User: What is the target, and where does the binder sit on it?

Expert: The target is PsbQ, a photosystem II protein from Synechococcus sp. RSCCF101. The site runs along its helices, where nonpolar patches lie among charged and polar side chains.

User: Here are the starting sequences.

Target: MTRAAAALLIALTSAGCSLSPPGGVITQEERDELRTRLLRGFEQVRSYSYVMIHGAEPCPFALGVIKAAPTLLDDMEAARVQAQPLLDDPAEAPAVASRLKVLASWISEVRESRELAFEVMRDQCPDS

Binder, a 67-residue minibinder: MEEESEEEEDEEAEKLQEKYQKEYRKFIKFFRKNKGKPNPEFIEKLKKYFEIFQKYKEPMAKYLVPN

The two are predicted to dock like this:
């Protein structure tokens, strides 16, 4: 075991904001995991929102949206952060702008779904 | 080096999201106006767009977070 590894571990535990990758650069493995979580989370929220909205038994699905939305929104923001610097590259900028527009639309949809889920819990779900 | 065009997948992902978002926003507005009582015609339309999403969800995720 090296002293450098131990010192790095200590620095990580004591630093509040300086050890995150700068500019949002992540590894390929982290990118693949982000894609998977984003897909699964968005599918889950959209599925729950669909059932919540057509109302046969909305309360479990409204609760599901509320529980799933925060993590999904964090993952969507991470995806936005990863894409944002590519706007500075003229060759990539048009495609990245389109991607960011779709991400913003997904974020808006999840936020609207979460807000609606809170309304459903308040108005239709006693003792929630 | 992919056999399938990534540009075609990107266009489909954007088009699908735009179509879905338009209908979803209409449905939410209607749902709120009617105090949580959904219009059955809107539910059937959203169901069709949800089924389309199930077919294209993986290309859409790859579009949003590319390799």
């Amino acid at each position: 075991m090296t002293r450098a590894a131990a010192a790095l571990l200590i620095a990580l535990t004591s630093a509040g904001c300086s050890l995150s990758p700068p500019g949002g650069v992540i590894t390929q493995e982290e990118r693949d995991e982000l894609r998977t979580r984003l897909l699964r989370g968005f599918e889950q929220v959209r599925s729950y929102s669909y059932v919540m909205i057509h109302g046969a038994e909305p309360c479990p699905f409204a609760l599901g949206v509320i529980k799933a939305a925060p993590t999904l929104l964090d993952d969507m923001e991470a995806a936005r952060v990863q894409a944002q610097p590519l706007l500075d590259d003229p060759a990539e900028a048009p495609a990245v702008a389109s991607r960011l527009k779709v991400l913003a639309s997904w974020i808006s949809e999840v936020r609207e779904s979460r807000e609606l889920a809170f309304e459903v819990m308040r108005d239709q779900c006693p003792d929630s | 080096m992919e056999e399938e065009s990534e540009e075609e997948e990107d266009e489909e992902a954007e088009k699908l999201q735009e179509k879905y978002q338009k209908e979803y926003r209409k449905f939410i507005k209607f749902f709120r106006k009617n105090k949580g009582k959904p219009n059955p015609e809107f539910i059937e339309k959203l169901k069709k767009y949800f089924e389309i999403f199930q077919k294209y969800k993986e290309p859409m995720a790859k579009y949003l977070v590319p390799n």

How is each mutant judged?

Expert: Against the working design, meaning the best so far. All structures and binding outcomes here are computed predictions, not laboratory measurements. Mutations are always in the binder, and the partners they touch belong to the target.

User: Start with aspartate in place of Glu14 and tryptophan in place of Tyr63. Both originals hydrogen-bond to target Ser98 and touch Val102, and Tyr63 also bonds to Arg99. Does this weaken the interaction?

Expert: Yes, it is predicted to. Asp14 loses steady contact, and Trp63 keeps its packing without the hydrogen bonds. Short reach at 14 or bulk at 63 could be responsible.

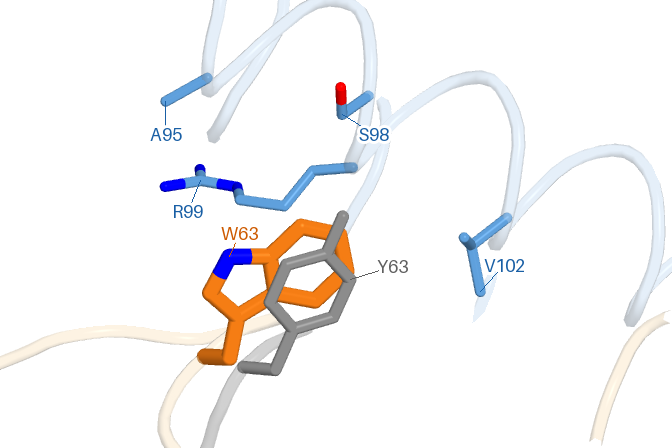
Tryptophan in place of Tyr63 by target Ser98, Arg99 and Val102, with the old side chain gray, the new orange and target residues blue. Throughout, dashed lines are the polar contacts of just the one model drawn; a bond that most other predictions lack is treated as absent in the text.

User: Next is lysine in place of Arg25, isoleucine in place of Pro38 and lysine in place of Leu64. Arg25 hydrogen-bonds to target Ser108, Pro38 touches His54, and Leu64 lies against Val102, Leu103 and Trp106. Stronger or weaker?

Expert: Far weaker in the prediction, with no reliable placement on the target. Putting charged Lys64 into a hydrophobic patch is a plausible cause.

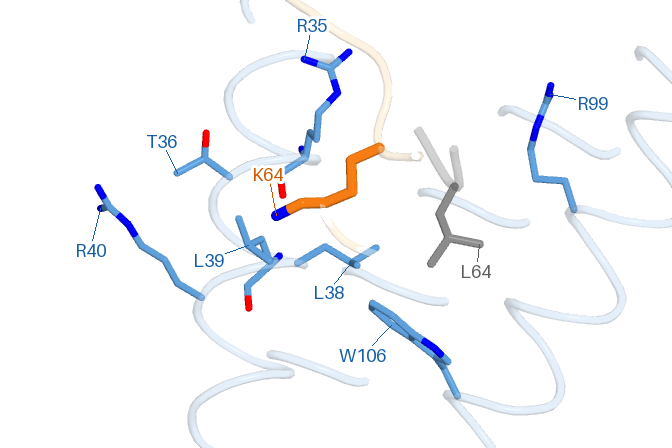
Lysine in place of Leu64, overlaid on the earlier pose near target Leu38, Leu39 and Trp106.

User: Give a verdict on isoleucine in place of loop residue Gly36, which grazes target Gln124, and phenylalanine in place of Ile43, which rests on Tyr50 and His54.

Expert: Much looser, as modelled, and the binding position is uncertain. The loop may need glycine's flexibility, or the ring may fit poorly.

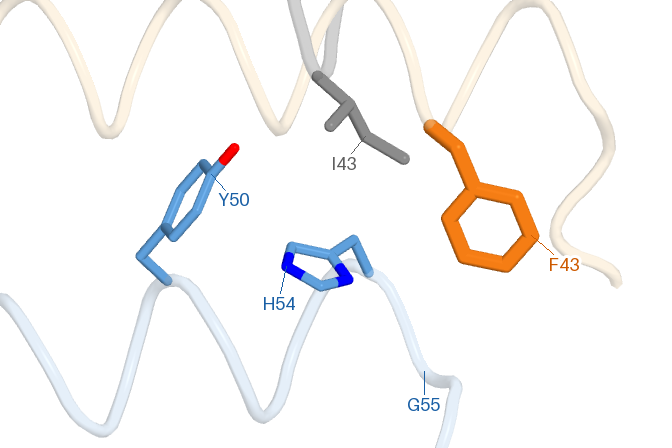
Phenylalanine in place of Ile43, overlaid on the earlier pose near target Tyr50 and His54.

User: Try methionine in place of Tyr24, leucine in place of Pro38 and tyrosine in place of Ile43. Tyr24 touches target Ile53 and Glu109 and hydrogen-bonds to Ser113; the others touch His54. Does binding weaken?

Expert: Yes, predicted binding falls sharply, leaving no trustworthy pose. Losing the ring at 24 or reshaping the contacts around His54 might explain it.

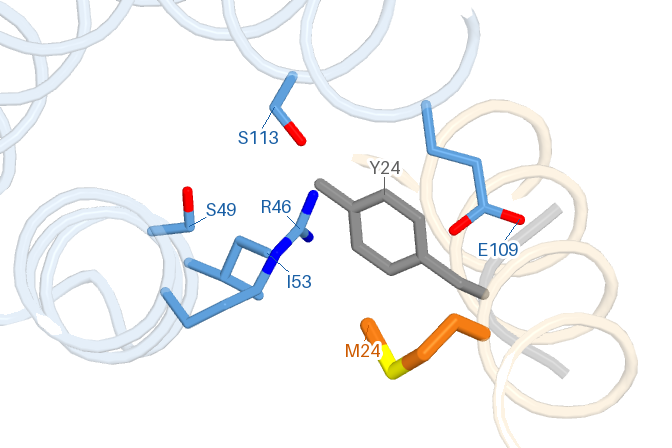
Methionine in place of Tyr24, near target Ile53, Glu109 and Ser113.

User: Consider tyrosine in place of Phe53, which touches target Phe42, Glu43 and Arg46, and phenylalanine in place of Met60, which touches Trp106. Stronger or weaker?

Expert: A weaker binder is predicted. Tyr53 loses Glu43, Phe60 still meets Trp106, and binder Gln17 leaves Ser105. These small shifts offer no clear explanation.

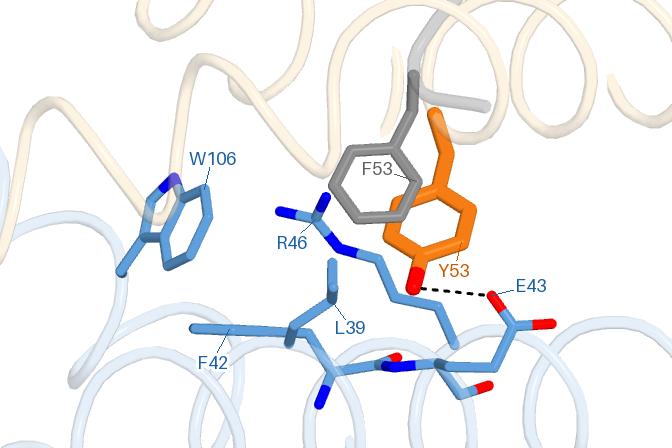
Tyrosine in place of Phe53, near target Phe42, Glu43 and Arg46.

User: What about histidine in place of Glu14, methionine in place of Phe31 and phenylalanine in place of Lys57? Glu14 meets target Ser98 and Val102, Phe31 covers Ile53, Leu116 and Val120, and Lys57 forms a salt bridge with Glu43.

Expert: Much looser by prediction, with no dependable pose. Removing both an aromatic anchor and a charge pair is probably costly.

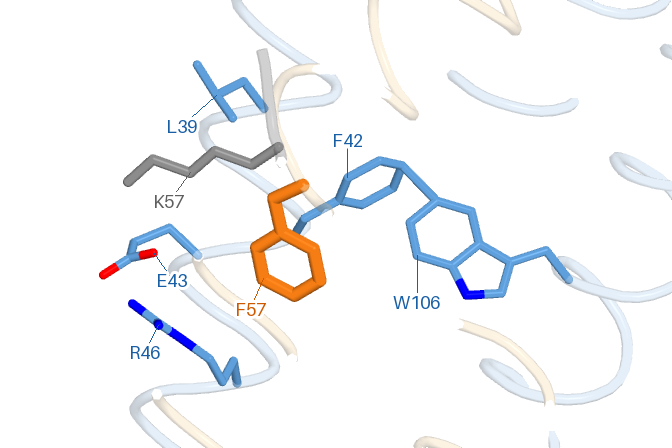
Phenylalanine in place of Lys57, near target Leu39 and Glu43.

User: Take leucine in place of Arg25, proline in place of Glu58 and glutamate in place of Lys62. Arg25 bonds to target Ser108, while the others only brush Leu39 and Arg35, respectively. Is the interaction weakened?

Expert: Yes, in the model. Leu25 trades its hydrogen bond for packing on Glu112, and the others stay peripheral. Proline may also disturb the binder's second helix.

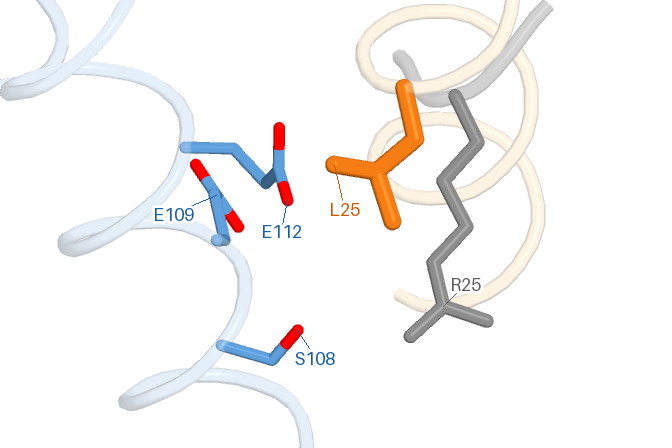
Leucine in place of Arg25, near target Ser108 and Glu112.

User: Now tryptophan in place of Phe31, tyrosine in place of Arg32 and tyrosine in place of Pro66. Phe31 covers the target's Leu116 patch, Arg32 pairs with Glu119, and Pro66 meets Arg35 and Arg99. Stronger or weaker?

Expert: Predicted to be far weaker, without a convincing pose. The larger rings may crowd the interface, and tyrosine cannot form Arg32's salt bridge.

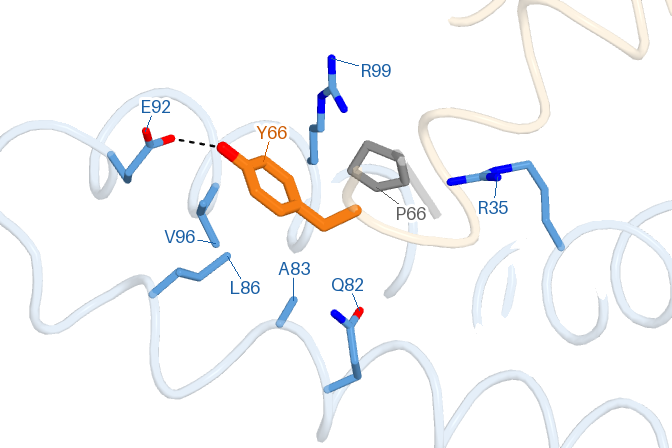
Tyrosine in place of Pro66, near target Arg35 and Arg99.

User: Your verdict on serine in place of Ile28, which touches target Glu112, and tryptophan in place of Tyr63, which bonds to Ser98 and Arg99?

Expert: Much looser, the prediction says, and the pose is unresolved. The earlier Trp63 mutant retained a pose, so losing isoleucine's nonpolar bulk may add to the damage.

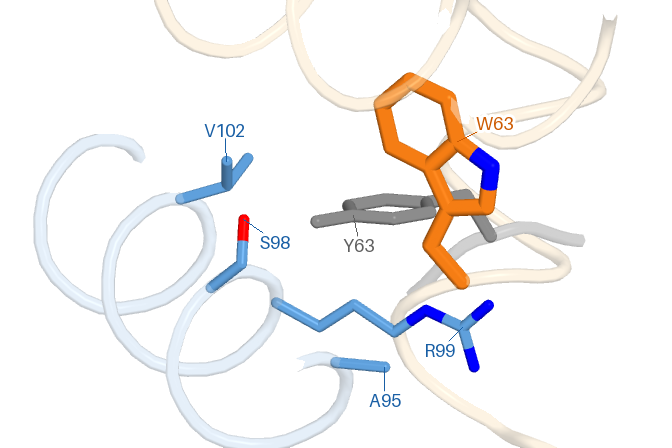
Tryptophan in place of Tyr63, near target Ser98, Arg99 and Val102.

User: Does binding weaken with arginine in place of Asp10, which has no steady partner, and valine in place of Glu14, which meets target Ser98 and Val102?

Expert: No, it is predicted to tighten, and this becomes the working design. Val14 keeps the Val102 contact without the hydrogen bond, while Arg10 has no steady partner yet. A nonpolar neighbor may suit Val102, or the less negative helix may help.

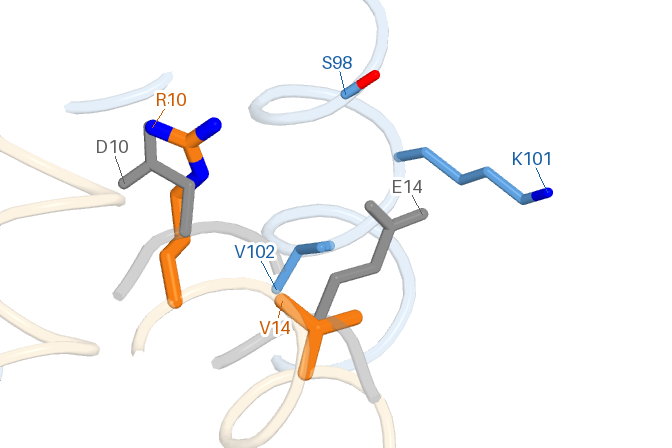
Valine in place of Glu14 and arginine in place of Asp10, with target Ser98, Lys101 and Val102.

User: Next, glutamate in place of Arg25, glutamine in place of Phe50 and valine in place of Phe53. Arg25 now engages target Ser108 and Glu112, Phe50 touches Arg46 and Ser47, and Phe53 touches Phe42 and Glu43. Stronger or weaker?

Expert: Weaker, as computed. Glu25 and Gln50 hardly reach the target, and Val53 touches only Arg46. Lost aromatic surface and a reversed charge near Glu112 are likely contributors.

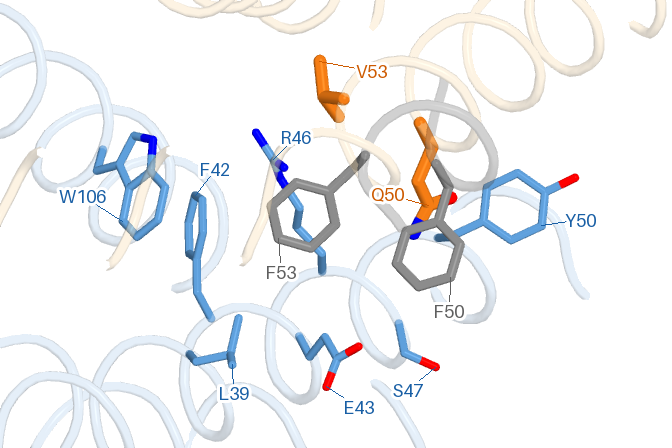
Glutamine in place of Phe50 and valine in place of Phe53, near target Phe42, Arg46 and Ser47.

User: Judge alanine in place of Gly36, methionine in place of Pro38 and glutamine in place of Leu46. In this design they only skim target Gln124, Ile53 and Tyr50.

Expert: Looser in the model, although Met38 gains His54 and Gln46 gains Tyr50. Contacts don't explain this; the binder's own loop or core may suffer.

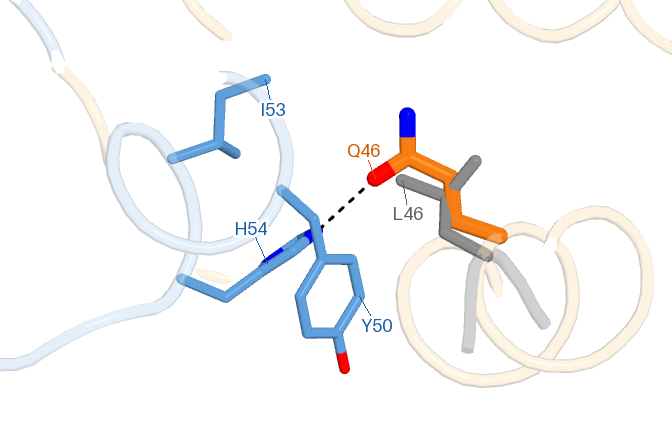
Glutamine in place of Leu46, near target Tyr50, Ile53 and His54.

User: Consider lysine in place of Ile28, leucine in place of Ile43 and arginine in place of Ala61. Ile28 touches target Glu112 and Leu116, Ile43 touches His54, and Ala61 sits against Arg35 and Leu39. Does binding weaken?

Expert: Yes, greatly, and the prediction gives no reliable pose. Arg61 could crowd and repel Arg35, while Lys28 brings charge to a nonpolar contact.

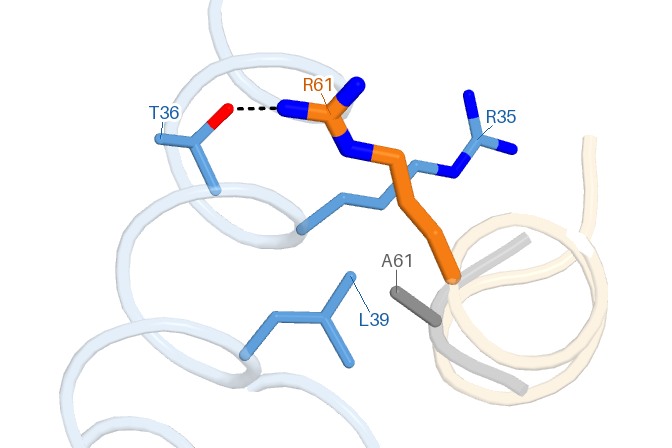
Arginine in place of Ala61, near target Arg35 and Leu39.

User: Try phenylalanine in place of Tyr24, serine in place of Lys47 and methionine in place of Lys62. Tyr24 bonds to target Ser113, Lys47 touches Tyr50, and Lys62 grazes Arg35. Stronger or weaker?

Expert: Neither; predicted binding is about equal, so the working design stands. Phe24 packs against Ser49, Ile53 and Glu109, Ser47 hydrogen-bonds to target Tyr50, and Met62 meets Arg35. Tyr24's hydroxyl appears dispensable, unless the other mutations compensate.

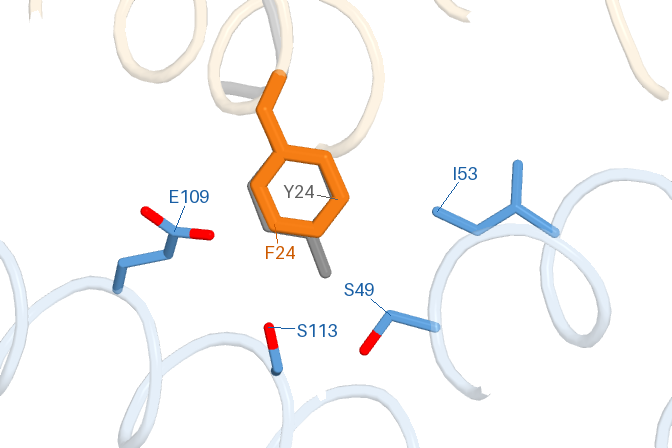
Phenylalanine in place of Tyr24, near target Ser49, Ile53, Glu109 and Ser113.

User: And isoleucine in place of Ala13, leucine in place of Gln21 and tryptophan in place of Phe50? Ala13 has no steady partner, Gln21 bonds to target Ser105 and Glu109, and Phe50 touches Arg46 and Ser47.

Expert: Tighter by prediction, so all three enter the working design. Ile13 stays free, Leu21 packs against Ser105 and Glu109, and Trp50 extends to target Tyr50. Binder Gln17 also regains bonds to Ser105 and Trp106. Broader packing probably helps, though no mutation can be singled out.

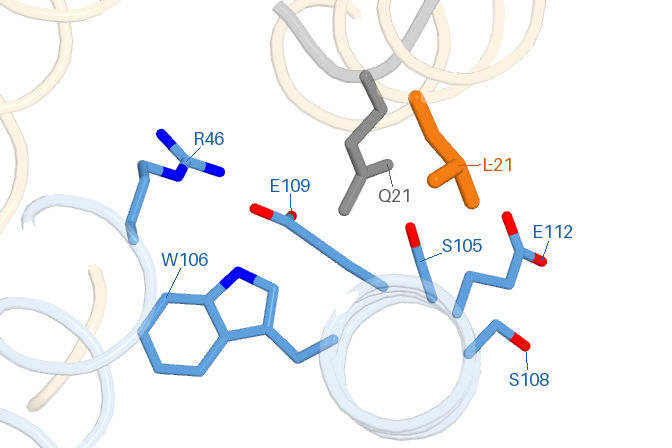
Leucine in place of Gln21, near target Ser105, Trp106 and Glu109.

User: Now alanine in place of Gln17, tyrosine in place of Phe31 and phenylalanine in place of Val65. Gln17 bonds to target Arg46, Ser105, Trp106 and Glu109, Phe31 covers the Leu116 patch, and Val65 touches Arg31, Leu34 and Arg35. Is binding weakened?

Expert: Yes, the model says so. Ala17 touches only Val102, Tyr31 gives up Val120 and bonds to Gln124, and Phe65 adds Leu38 and Ala79. Losing Gln17's hydrogen bonds may outweigh the extra packing.

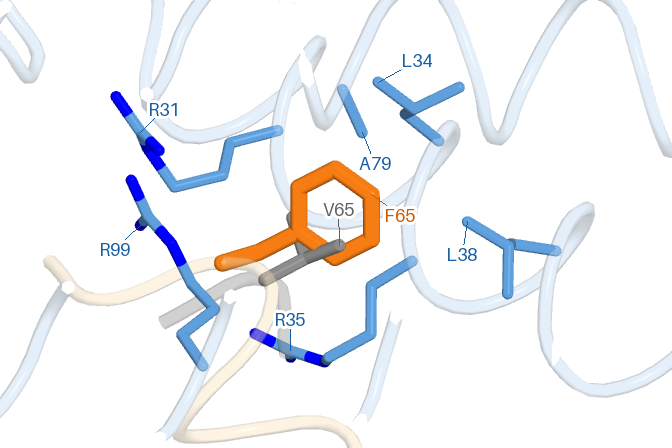
Phenylalanine in place of Val65, near target Leu34, Arg35, Leu38 and Ala79.

User: Take phenylalanine in place of Tyr24, tryptophan in place of Ile28 and serine in place of Pro38. Tyr24 meets target Ile53, Glu109 and Ser113, Ile28 touches Leu116, and Pro38 touches His54. Stronger or weaker?

Expert: Far weaker, as modelled. Phe24 retains only Ser113, Trp28 lies on Glu112 and Leu116, and Ser38 nearly loses His54. Since Phe24 is tolerated in an earlier mutant, tryptophan's bulk or the lost proline seems likelier at fault.

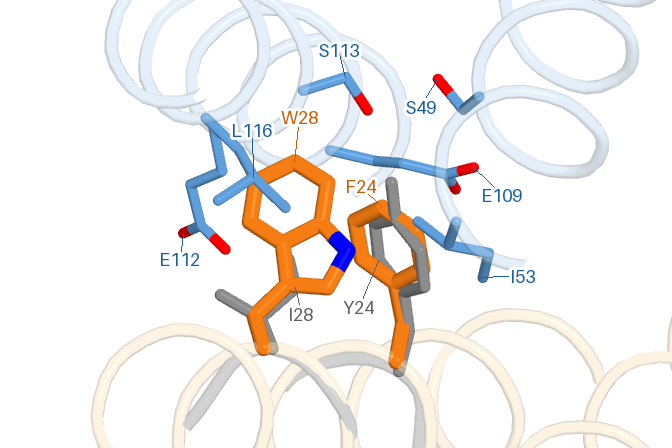
Phenylalanine in place of Tyr24 and tryptophan in place of Ile28, near target Ile53, Ser113 and Leu116.

User: Your verdict on asparagine in place of Tyr24, isoleucine in place of Phe31 and serine in place of Tyr63? The first two share target Ile53, and Tyr63 covers Ser98, Arg99 and Val102.

Expert: Predicted to be much looser. Asn24 hydrogen-bonds to Arg46 and Glu109 but leaves Ile53, Ile31 keeps only Leu116, and Ser63 scarcely reaches Arg99. The new bonds apparently cannot replace so much packing.

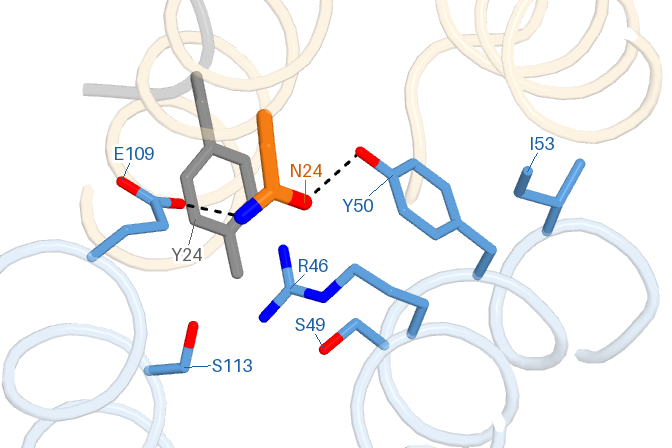
Asparagine in place of Tyr24, near target Arg46, Ile53 and Glu109.

User: Try phenylalanine in place of Tyr24, leucine in place of Tyr63 and phenylalanine in place of Val65. The originals center on target Ile53, Arg99 and Arg35, respectively. Does binding weaken?

Expert: No, predicted binding tightens, making this the working design. Phe24 keeps Ile53 and Glu109, Leu63 keeps Ser98 and Arg99, and Phe65 spans Leu34, Arg35, Leu38 and Leu39. Covering those leucines plausibly helps, though the three mutations share the result.

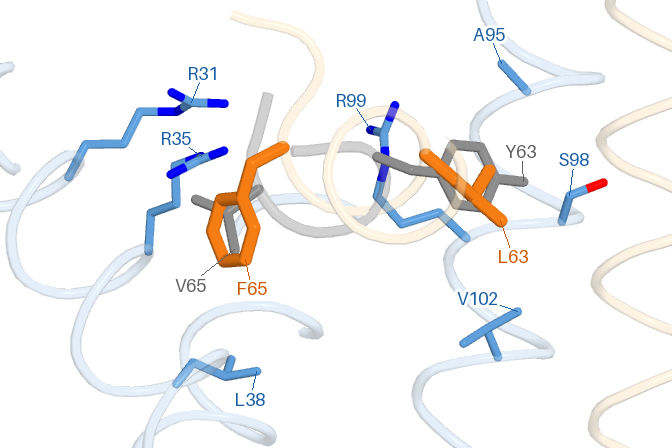
Phenylalanine in place of Val65 and leucine in place of Tyr63, near target Arg35, Leu38, Ser98 and Arg99.

User: Which design is best overall?

Expert: That one, with a confidently modelled interface and far better predicted binding than the start. It carries Arg10, Ile13, Val14, Leu21, Phe24, Trp50, Leu63 and Phe65. Arg10 now touches target Ala95 and Ser98, and Val14 has shifted to Ser98 and Lys101.

Final binder: MEEESEEEEREEIVKLQEKYLKEFRKFIKFFRKNKGKPNPEFIEKLKKYWEIFQKYKEPMAKLLFPN

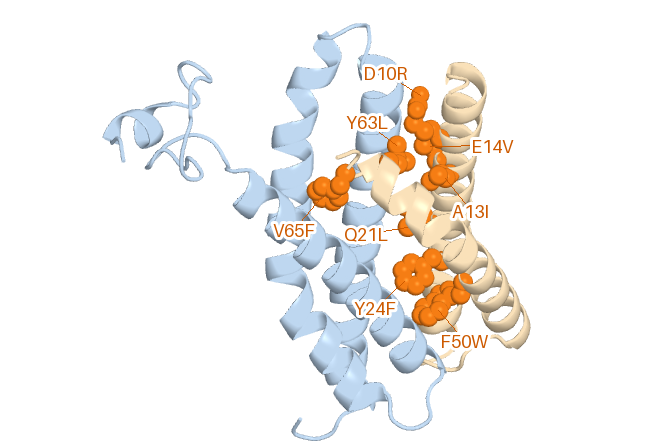
The final complex, with the target pale blue, the binder pale orange and side chains that differ from the start as orange spheres.

User: So what does this target want from a binder?

Expert: The predictions favor nonpolar packing along both binder helices, though mutations come in groups, so individual preferences are inferred. Rings at binder positions 24 and 31, with Ile28 between them, cover target Ile53, Leu116 and Val120. Binder Trp50 lies across Arg46, Ser47 and Tyr50, Met60 and Leu64 cover Val102 and Trp106, and Phe65 covers the leucines around Arg35. Aliphatic side chains suit binder positions 14, 21 and 63.

Polar contacts worth keeping are binder Gln17's hydrogen bonds and the salt bridges from Arg25, Arg32 and Lys57 to target glutamates. The predictions disfavor charges in the nonpolar patches, small polar replacements for packing residues, tryptophan at 28, 31 or 63, and changes to binder Gly36, Pro38 or Ile43.